The target, a Spo0A C-terminal domain-containing protein from Lachnospiraceae, has the sequence: MYDVRHVLRKAGLRSTYSGYNYLASAVALVLKDQEFYMKNVTSNLYRVVGEQYGVSNMCVEAAIRTMINSYWNQNSNKILSPLLGYPVFDKPTASEFISMLADYIQDHSSR

The starting binder is a nanobody, numbered sequentially along its chain rather than by an antibody scheme: DVQLVESGGGLVQPGGSLRLSCAASESISKYFRFAWYRQGPGEQRELVAVILVARFMRYADSVKGRFTISRDNAKNMVYLLMSNLRPEDTAVYYCNRGPSAPWGQGTQVTVSS

Predicted starting complex, target first:
């Protein structure tokens, strides 16, 4: 499996963010079954991540959102848009961010 | 490789609308990203719109508010709804997963009175 954590570091995410492990797990799950997990991120994706860590789905989403806020405030668009190859001018939601990272991994792993 | 075939282009008057279609040769549900690009006369191909499964859509500034990208995984289709068309939208439009994937023939859109 392509190393999800390697891609998180390449995107400029730091392992000291409280939601870092949740994000890595979420991206890995979405790569396995994007339709199931992306169809309802709260009931499907965040619940399953929460079960892995003994926390609620709301806790998972909040931690990921807090990490994205901090990331965006520090980096804005400087790393993400060049990495992805399309414009990302507004701060992404948690589900959008997860999808962007999964897309990047899919594009680089099938080669 | 998924093959993508563009259709729905044509001649339209300024202010008019068209819906472009992109038909895939296989299921698109496994792919996160699709995009529309266009190439005008003597110009380089440019990104027009991109869509991810998370309902993430982004548009070139020149088309924002006028164009809408969508996807229907059940029908294996990607669409570009173009409204309030202008002469500068005249181009060959291409549907693709990204710039390194093989390009199709595209579909011509001509906006002229």
């Amino acid at each position: 499996m392509y190393d999800v954590r390697h891609v998180l570091r390449k995107a400029g995410l730091r392992s000291t963010y409280s939601g870092y492990n949740y994000l890595a797990s979420a991206v890995a799950l979405v790569l396995k079954d994007q339709e199931f997990y992306m169809k309802n991120v709260t009931s499907n994706l965040y619940r399953v991540v929460g079960e892995q860590y003994g926390v609620s789905n709301m806790c998972v989403e909040a931690a990921i959102r807090t990490m994205i806020n901090s990331y965006w405030n520090q980096n804005s668009n400087k790393i993400l848009s060049p990495l992805l190859g399309y414009p990302v001018f507004d701060k992404p939601t948690a589900s959008e961010f997860i999808s962007m990272l999964a897309d990047y991994i899919q594009d680089h792993s099938s080669r | 490789d998924v093959q993508l075939v563009e259709s729905g282009g044509g001649l339209v008057q300024p202010g008019g609308s068209l819906r472009l279609s992109c038909a895939a040769s296989e299921s698109i549900s496994k792919y996160f990203r699709f995009a529309w690009y266009r190439q005008g006369p003597g110009e380089q191909r440019e990104l027009v719109a991109v869509i991810l499964v998370a309902r993430f859509m982004r548009y070139a500034d020149s088309v924002k508010g006028r164009f809408t990208i969508s996807r229907d995984n059940a029908k294996n289709m990607v669409y570009l709804l173009m409204s309030n068309l202008r002469p500068e939208d005249t181009a060959v439009y291409y549907c693709n997963r990204g710039p390194s994937a093989p390009w199709g023939q595209g579909t011509q859109v001509t906006v002229s009175s």

The site is largely helical. On the target, Val30, Gln34 and Met38 lie beside a helix carrying Glu96, Ser99, Met100, Asp103, Gln106 and Asp107, with Tyr86 and Pro87 in an adjoining loop. The nanobody meets it mainly through CDR1 and CDR2. Every structure and binding outcome here is computed, and none has been measured. Each step is compared with the baseline, the best design up to that point.

We begin with Arg97 to Leu in CDR3, where the arginine only grazes the target's Gln106. The binder bearing this substitution is predicted to engage the target far less tightly than the baseline does. No reliable pose emerges. So light a contact hardly explains this, though the arginine may help shape the binder's own loops.

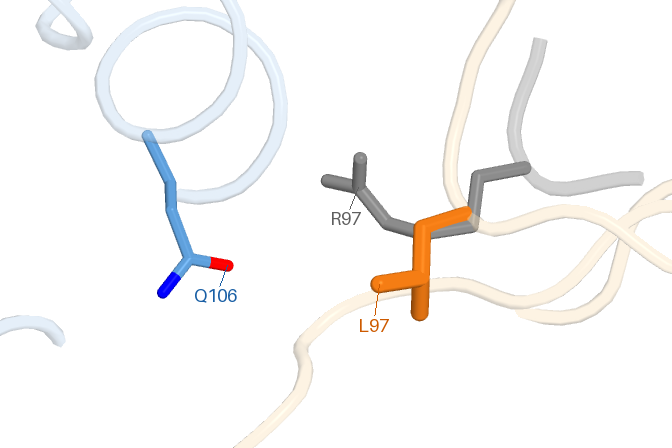
Binder Arg97 to Leu near target Gln106, with the old side chain gray, the new one orange and target residues blue. Here and below, any dashes link polar atoms that lie close in one sampled model; the description keeps to bonds found in a majority of the models.

Next is Tyr31 to His in CDR1, at the fringe of the target's Gln34 and Gln106. The modelled interaction loses a great deal of strength against the baseline. Histidine keeps those faint contacts, but the binder's Lys30 loses its backbone hydrogen bond to Gln34, and its Arg58 leaves the target's Pro87. The tyrosine may brace CDR1.

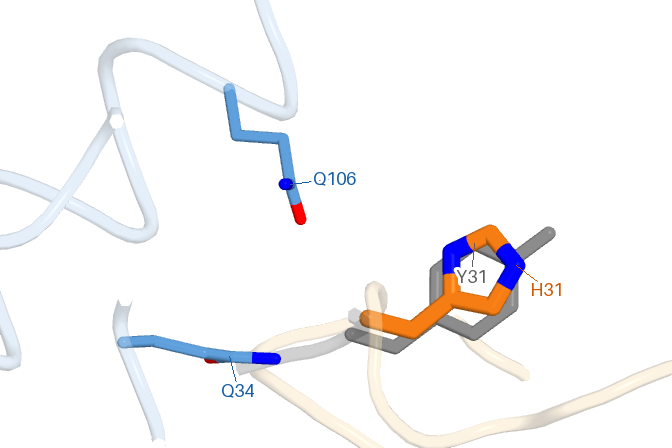
Binder Tyr31 to His, with target Gln34 and Gln106.

The third step combines Tyr31 to Leu with Arg58 to Lys, changing the same fringe residue and the CDR2 arginine that rests against the target's Pro87. Per the model, the pair probably lowers affinity sharply. Lys58 forms a salt bridge with target Glu96, and Arg97 a hydrogen bond with Gln106, yet binder Phe56 leaves target Tyr86 and the Lys30 bond to Gln34 disappears again. That echo makes losing Tyr31 suspect, though the substitutions cannot be separated.

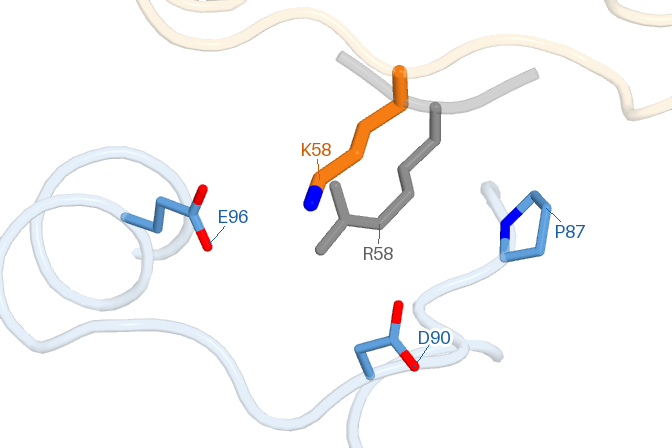
Binder Arg58 to Lys, with target Pro87, Asp90 and Glu96.

Ser100 to Asn changes a CDR3 residue with no persistent target contact. Of the baseline and the variant, neither is predicted to be clearly the better binder. Asparagine just brushes the target's Arg111, presumably too peripheral a contact to matter, and the serine stays.

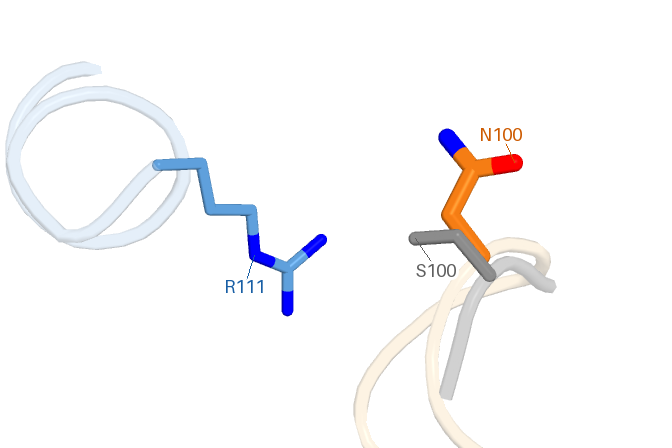
Binder Ser100 to Asn, with target Arg111.

Leu52 to Met comes together with Arg97 to Lys. The leucine, in CDR2, lies against the target's Ser99 and Met100, while the arginine skims Gln106. Swapping these in is expected to leave a much weaker binder. The complex cannot be placed with confidence. Both substitutions look conservative, so side-chain shape may matter here, but either could be responsible.

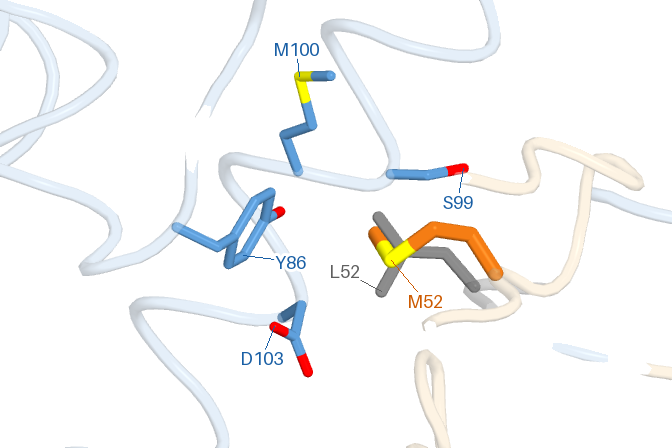
Binder Leu52 to Met, with target Tyr86, Ser99, Met100 and Asp103.

Val53 to Gly removes a CDR2 side chain that sits against the target's Met38. If it goes ahead, the baseline is predicted to be by far the better binder. The variant has no dependable pose. Glycine gives up a hydrophobic contact and frees the backbone, which plausibly loosens the loop.

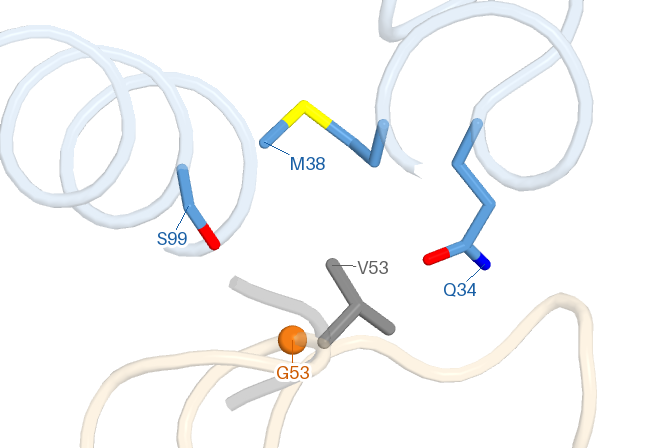
Binder Val53 to Gly, laid onto the earlier design's pose, with target Gln34, Met38 and Ser99.

Now take Arg33 to Tyr with Leu52 to Arg. Arg33, in CDR1, contacts the target's Tyr86 and forms salt bridges with Asp103 and Asp107, and Leu52 covers Ser99 and Met100. This binder is predicted to hold the target much less tightly than the baseline does. Its placement is uncertain. The pair removes a positive charge from an acidic patch and puts one beside a methionine, and either could be costly.

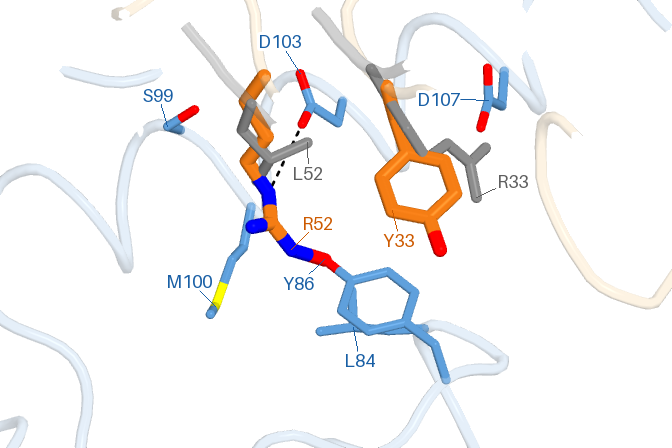
Binder Leu52 to Arg and Arg33 to Tyr, with target Tyr86, Ser99, Met100, Asp103 and Asp107.

Phe32 to Lys and Phe56 to His replace a ring in each of CDR1 and CDR2. Phe32 nestles among the target's Val30, Gln34, Ala102, Asp103 and Gln106, with a backbone hydrogen bond to the last, while Phe56 meets Tyr86, Glu96 and Met100. The computed interaction falls far below the baseline in strength. No trustworthy pose results, perhaps because more polar side chains suit these packed positions poorly.

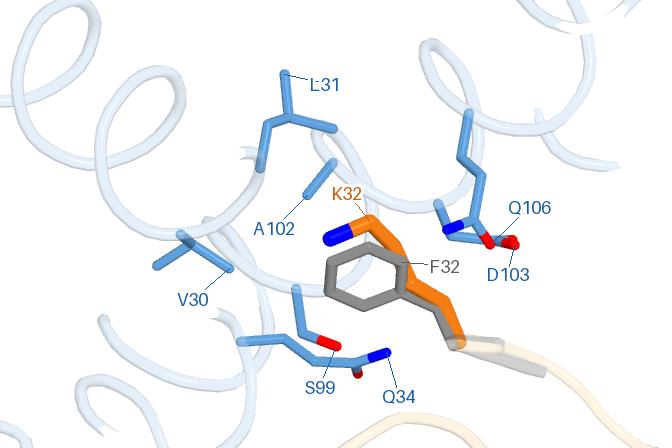
Binder Phe32 to Lys, laid onto the earlier design's pose, with target Val30, Gln34, Ala102, Asp103 and Gln106.

Phe56 to Leu changes only the ring lying against the target's Tyr86, Glu96 and Met100. The model indicates that this probably lowers affinity. Leucine keeps Glu96 and Met100 but misses Tyr86, and the binder's Arg58 slips off Pro87. Hydrophobicity alone seems insufficient without the breadth of the ring.

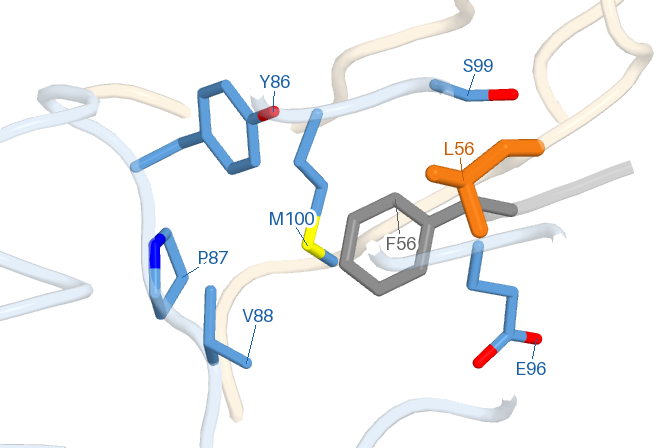
Binder Phe56 to Leu, with target Tyr86, Pro87, Glu96 and Met100.

Phe56 to Asn puts a small amide on that same patch. Between the two designs, the baseline is the better predicted binder. Asn56 retains target Glu96 and hydrogen-bonds to Ser99, but gives up Tyr86 and Met100. Nearby, binder Leu52 trades Ser99 for Tyr86, and Arg58 trades Pro87 for a salt bridge with Glu96. The polar gains apparently do not repay the lost packing.

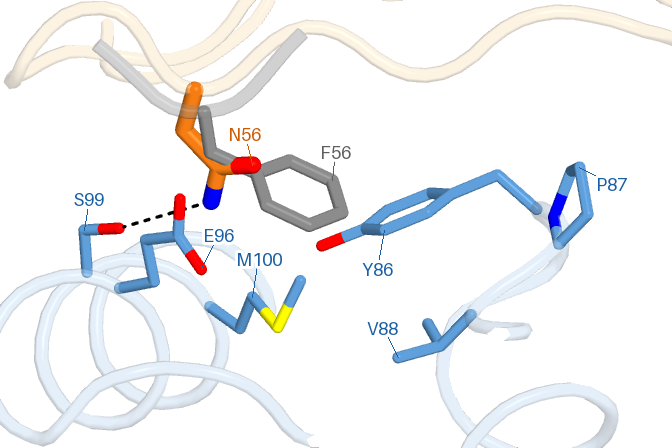
Binder Phe56 to Asn, with target Tyr86, Glu96, Ser99 and Met100.

Phe32 to Val and Phe56 to Arg again replace the ring by the target's Ala102 and the ring by its Met100. Making both changes is expected to leave a far weaker binder. The model settles on no convincing pose. Valine may underfill its space and arginine may suit the methionine poorly, but their shares are unknown.

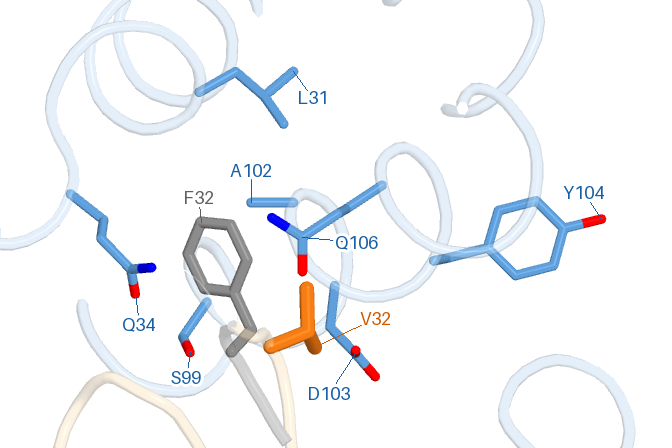
Binder Phe32 to Val, laid onto the earlier design's pose, with target Gln34, Ala102, Asp103 and Gln106.

Arg58 to Phe replaces the arginine resting against the target's Pro87. With this substitution, the baseline is predicted to be outperformed. Phe58 reaches Tyr86 and Met100 as well as Pro87, and a ring probably suits that nonpolar cluster better than a charge does. Binder Phe56 leaves Tyr86 and picks up Ser95 and Ser99, and Arg55 hydrogen-bonds to the backbone of target Met38. Binder Val53 loses Met38 and Ser29 its backbone bond to Gln34. The Phe58 design becomes the baseline.

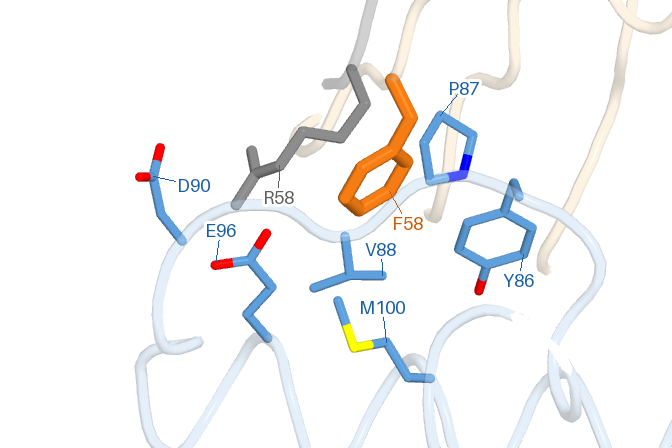
Binder Arg58 to Phe, with target Tyr86, Pro87, Glu96 and Met100.

On this background comes Val53 to Gly, with the valine now leaning on the target's Gln34. The variant is predicted to grip the target far less tightly than the baseline does. Once more the pose is unreliable. The valine matters even without its Met38 contact, which fits a role in holding CDR2 in shape.

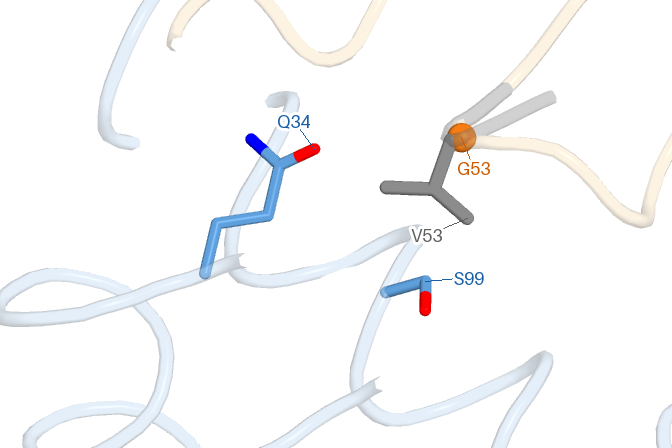
Binder Val53 to Gly, laid onto the earlier design's pose, with target Gln34 and Ser99.

Phe32 to Ile is paired with Gly98 to Ser. The phenylalanine fills the space between the target's Val30, Gln34, Ala102, Asp103 and Gln106, whereas the CDR3 glycine makes no lasting contact. The modelled interaction gains strength over the baseline. Ile32 keeps all but Val30, including the backbone bond to Gln106, and Ser98 hydrogen-bonds to target Asp107. The backbone bond to Gln34 passes from binder Lys30 to Ser29, Leu52 reaches Tyr86, and Val53 regains Met38. A good aliphatic fit, the new hydrogen bond or both may be responsible. Both substitutions enter the baseline.

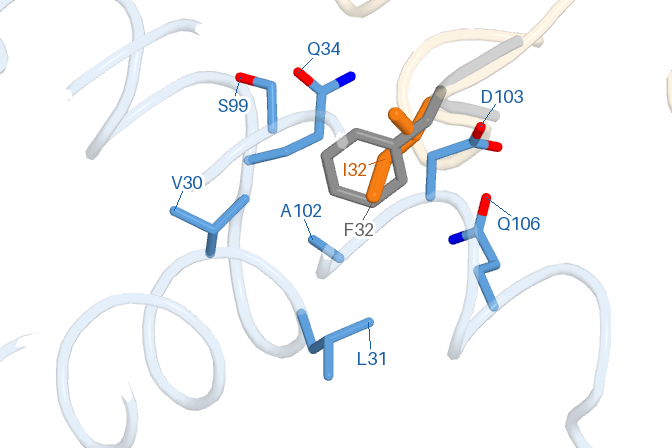
Binder Phe32 to Ile, with target Val30, Gln34, Ala102, Asp103 and Gln106.

Arg33 to Lys and Phe34 to Met change adjacent binder residues. The arginine lies along the target's Asp103 and Asp107 and pairs with their charges, while the phenylalanine has no regular target contact. According to the model, affinity probably drops. Lysine keeps the salt bridges but packs only against Asp103, and Met34 stays off the target. Binder Lys30 recovers its bond to target Gln34, while Leu52 loses Tyr86. The broader guanidinium may fit better, or Phe34 may support the fold.

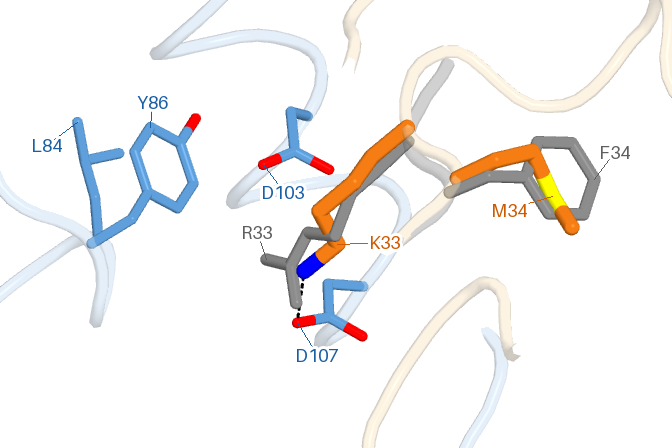
Binder Arg33 to Lys and Phe34 to Met, with target Leu84, Tyr86, Asp103 and Asp107.

Val53 to Gly now accompanies Ser100 to Asp. The valine contacts the target's Gln34 and Met38, and the serine remains clear of the interface. Of the two designs, the baseline is predicted to bind far better. Gly53 only grazes Gln34, Asp100 finds no partner, and binder Ser29 loses contact with target Glu35. Given its earlier results alone, the glycine is the likelier cause.

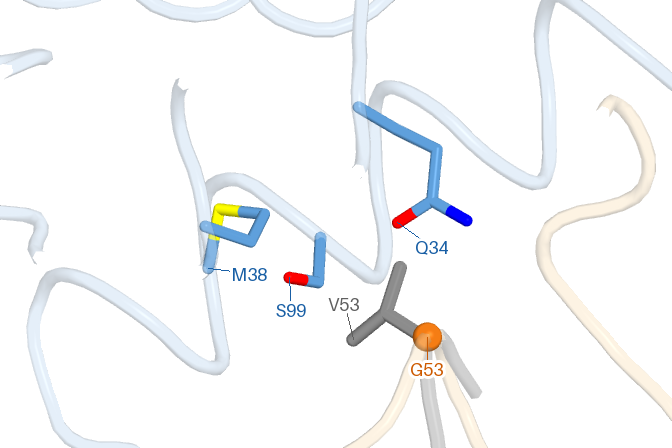
Binder Val53 to Gly, with target Gln34, Met38 and Ser99.

Ile28 to Leu comes with Arg55 to Asn. The CDR1 isoleucine has no stable target contact, and the CDR2 arginine hydrogen-bonds to the backbone of the target's Met38. Introducing them is expected to leave a weaker binder. Leu28 brushes Gln34, and Asn55 makes no steady contact. Binder Phe56 shifts from Met38 to Tyr86 and Met100, Phe58 picks up Pro87, and Leu47 and Leu52 lose Tyr86. Asparagine is probably too short to tether this edge, although Leu28 may contribute.

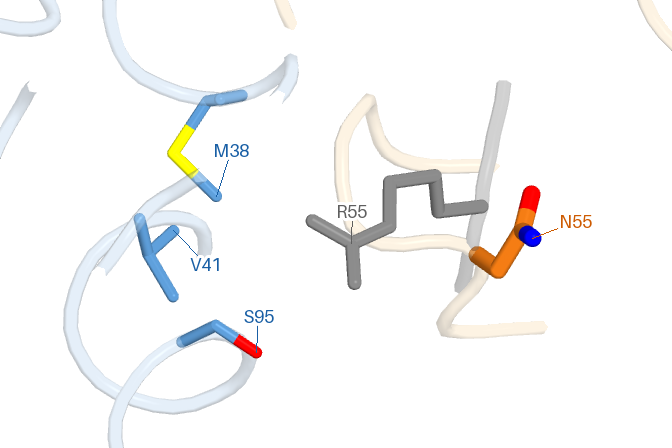
Binder Arg55 to Asn, with target Met38, Val41 and Ser95.

Phe58 to Gly and Tyr59 to Leu alter the CDR2 ring covering the target's Tyr86 and Met100 and its neighbor, which skims Pro87. If these go ahead, the baseline is predicted to remain the better binder. Gly58 only brushes Pro87, and Leu59 just reaches Pro87 and Phe89. Binder Phe56 moves from Met38 and Ser95 to Tyr86 and Met100, and Ser29 loses Glu35. One ring seemingly cannot cover both patches, though the Tyr59 change is not isolated.

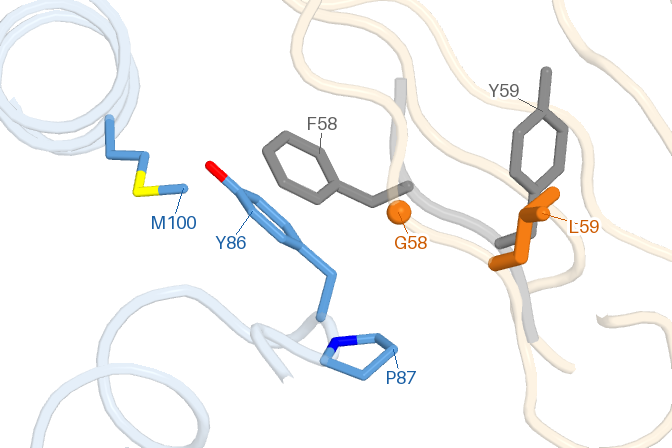
Binder Phe58 to Gly and Tyr59 to Leu, with target Tyr86, Pro87 and Met100.

The best design overall carries Phe32 to Ile, Arg58 to Phe and Gly98 to Ser. It has a confidently modelled interface and is predicted to bind far better than the starting nanobody.

Its sequence is: DVQLVESGGGLVQPGGSLRLSCAASESISKYIRFAWYRQGPGEQRELVAVILVARFMFYADSVKGRFTISRDNAKNMVYLLMSNLRPEDTAVYYCNRSPSAPWGQGTQVTVSS

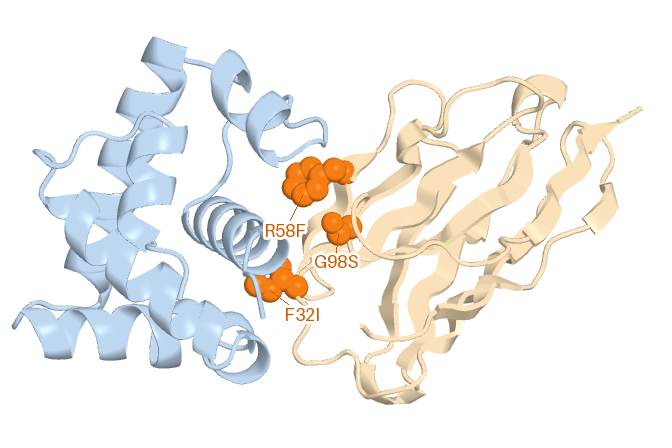
The whole final complex, with the target pale blue, the binder pale orange and side chains that differ from the start as orange spheres.

The predictions favor a binder that covers the target's Tyr86 and Met100 with nonpolar side chains. Phe58 does this with Leu52, while Leu47 and Val50 add to the cover on Tyr86. Beside them, binder position 56 does best with phenylalanine, which ends up against Met38, Ser95, Glu96 and Ser99. Val53 and the long reach of Arg55 hold the Met38 edge.

Across the site, the favored designs place a sizeable hydrophobe, isoleucine or phenylalanine, at binder position 32 against the target's Ala102, with CDR1 backbone bonds to Gln34 and Gln106. The acidic Asp103 and Asp107 are well served by binder Arg33, and Asp107 also accepts a hydrogen bond from Ser98, whose benefit is seen only together with Ile32.

The predictions argue against glycine at binder position 53, smaller or polar residues at 56, and trading packing for a salt bridge to the target's Glu96. They also favor keeping the binder's Tyr31 and Arg97, which make little contact with the target but whose replacement accompanies a large predicted loss every time.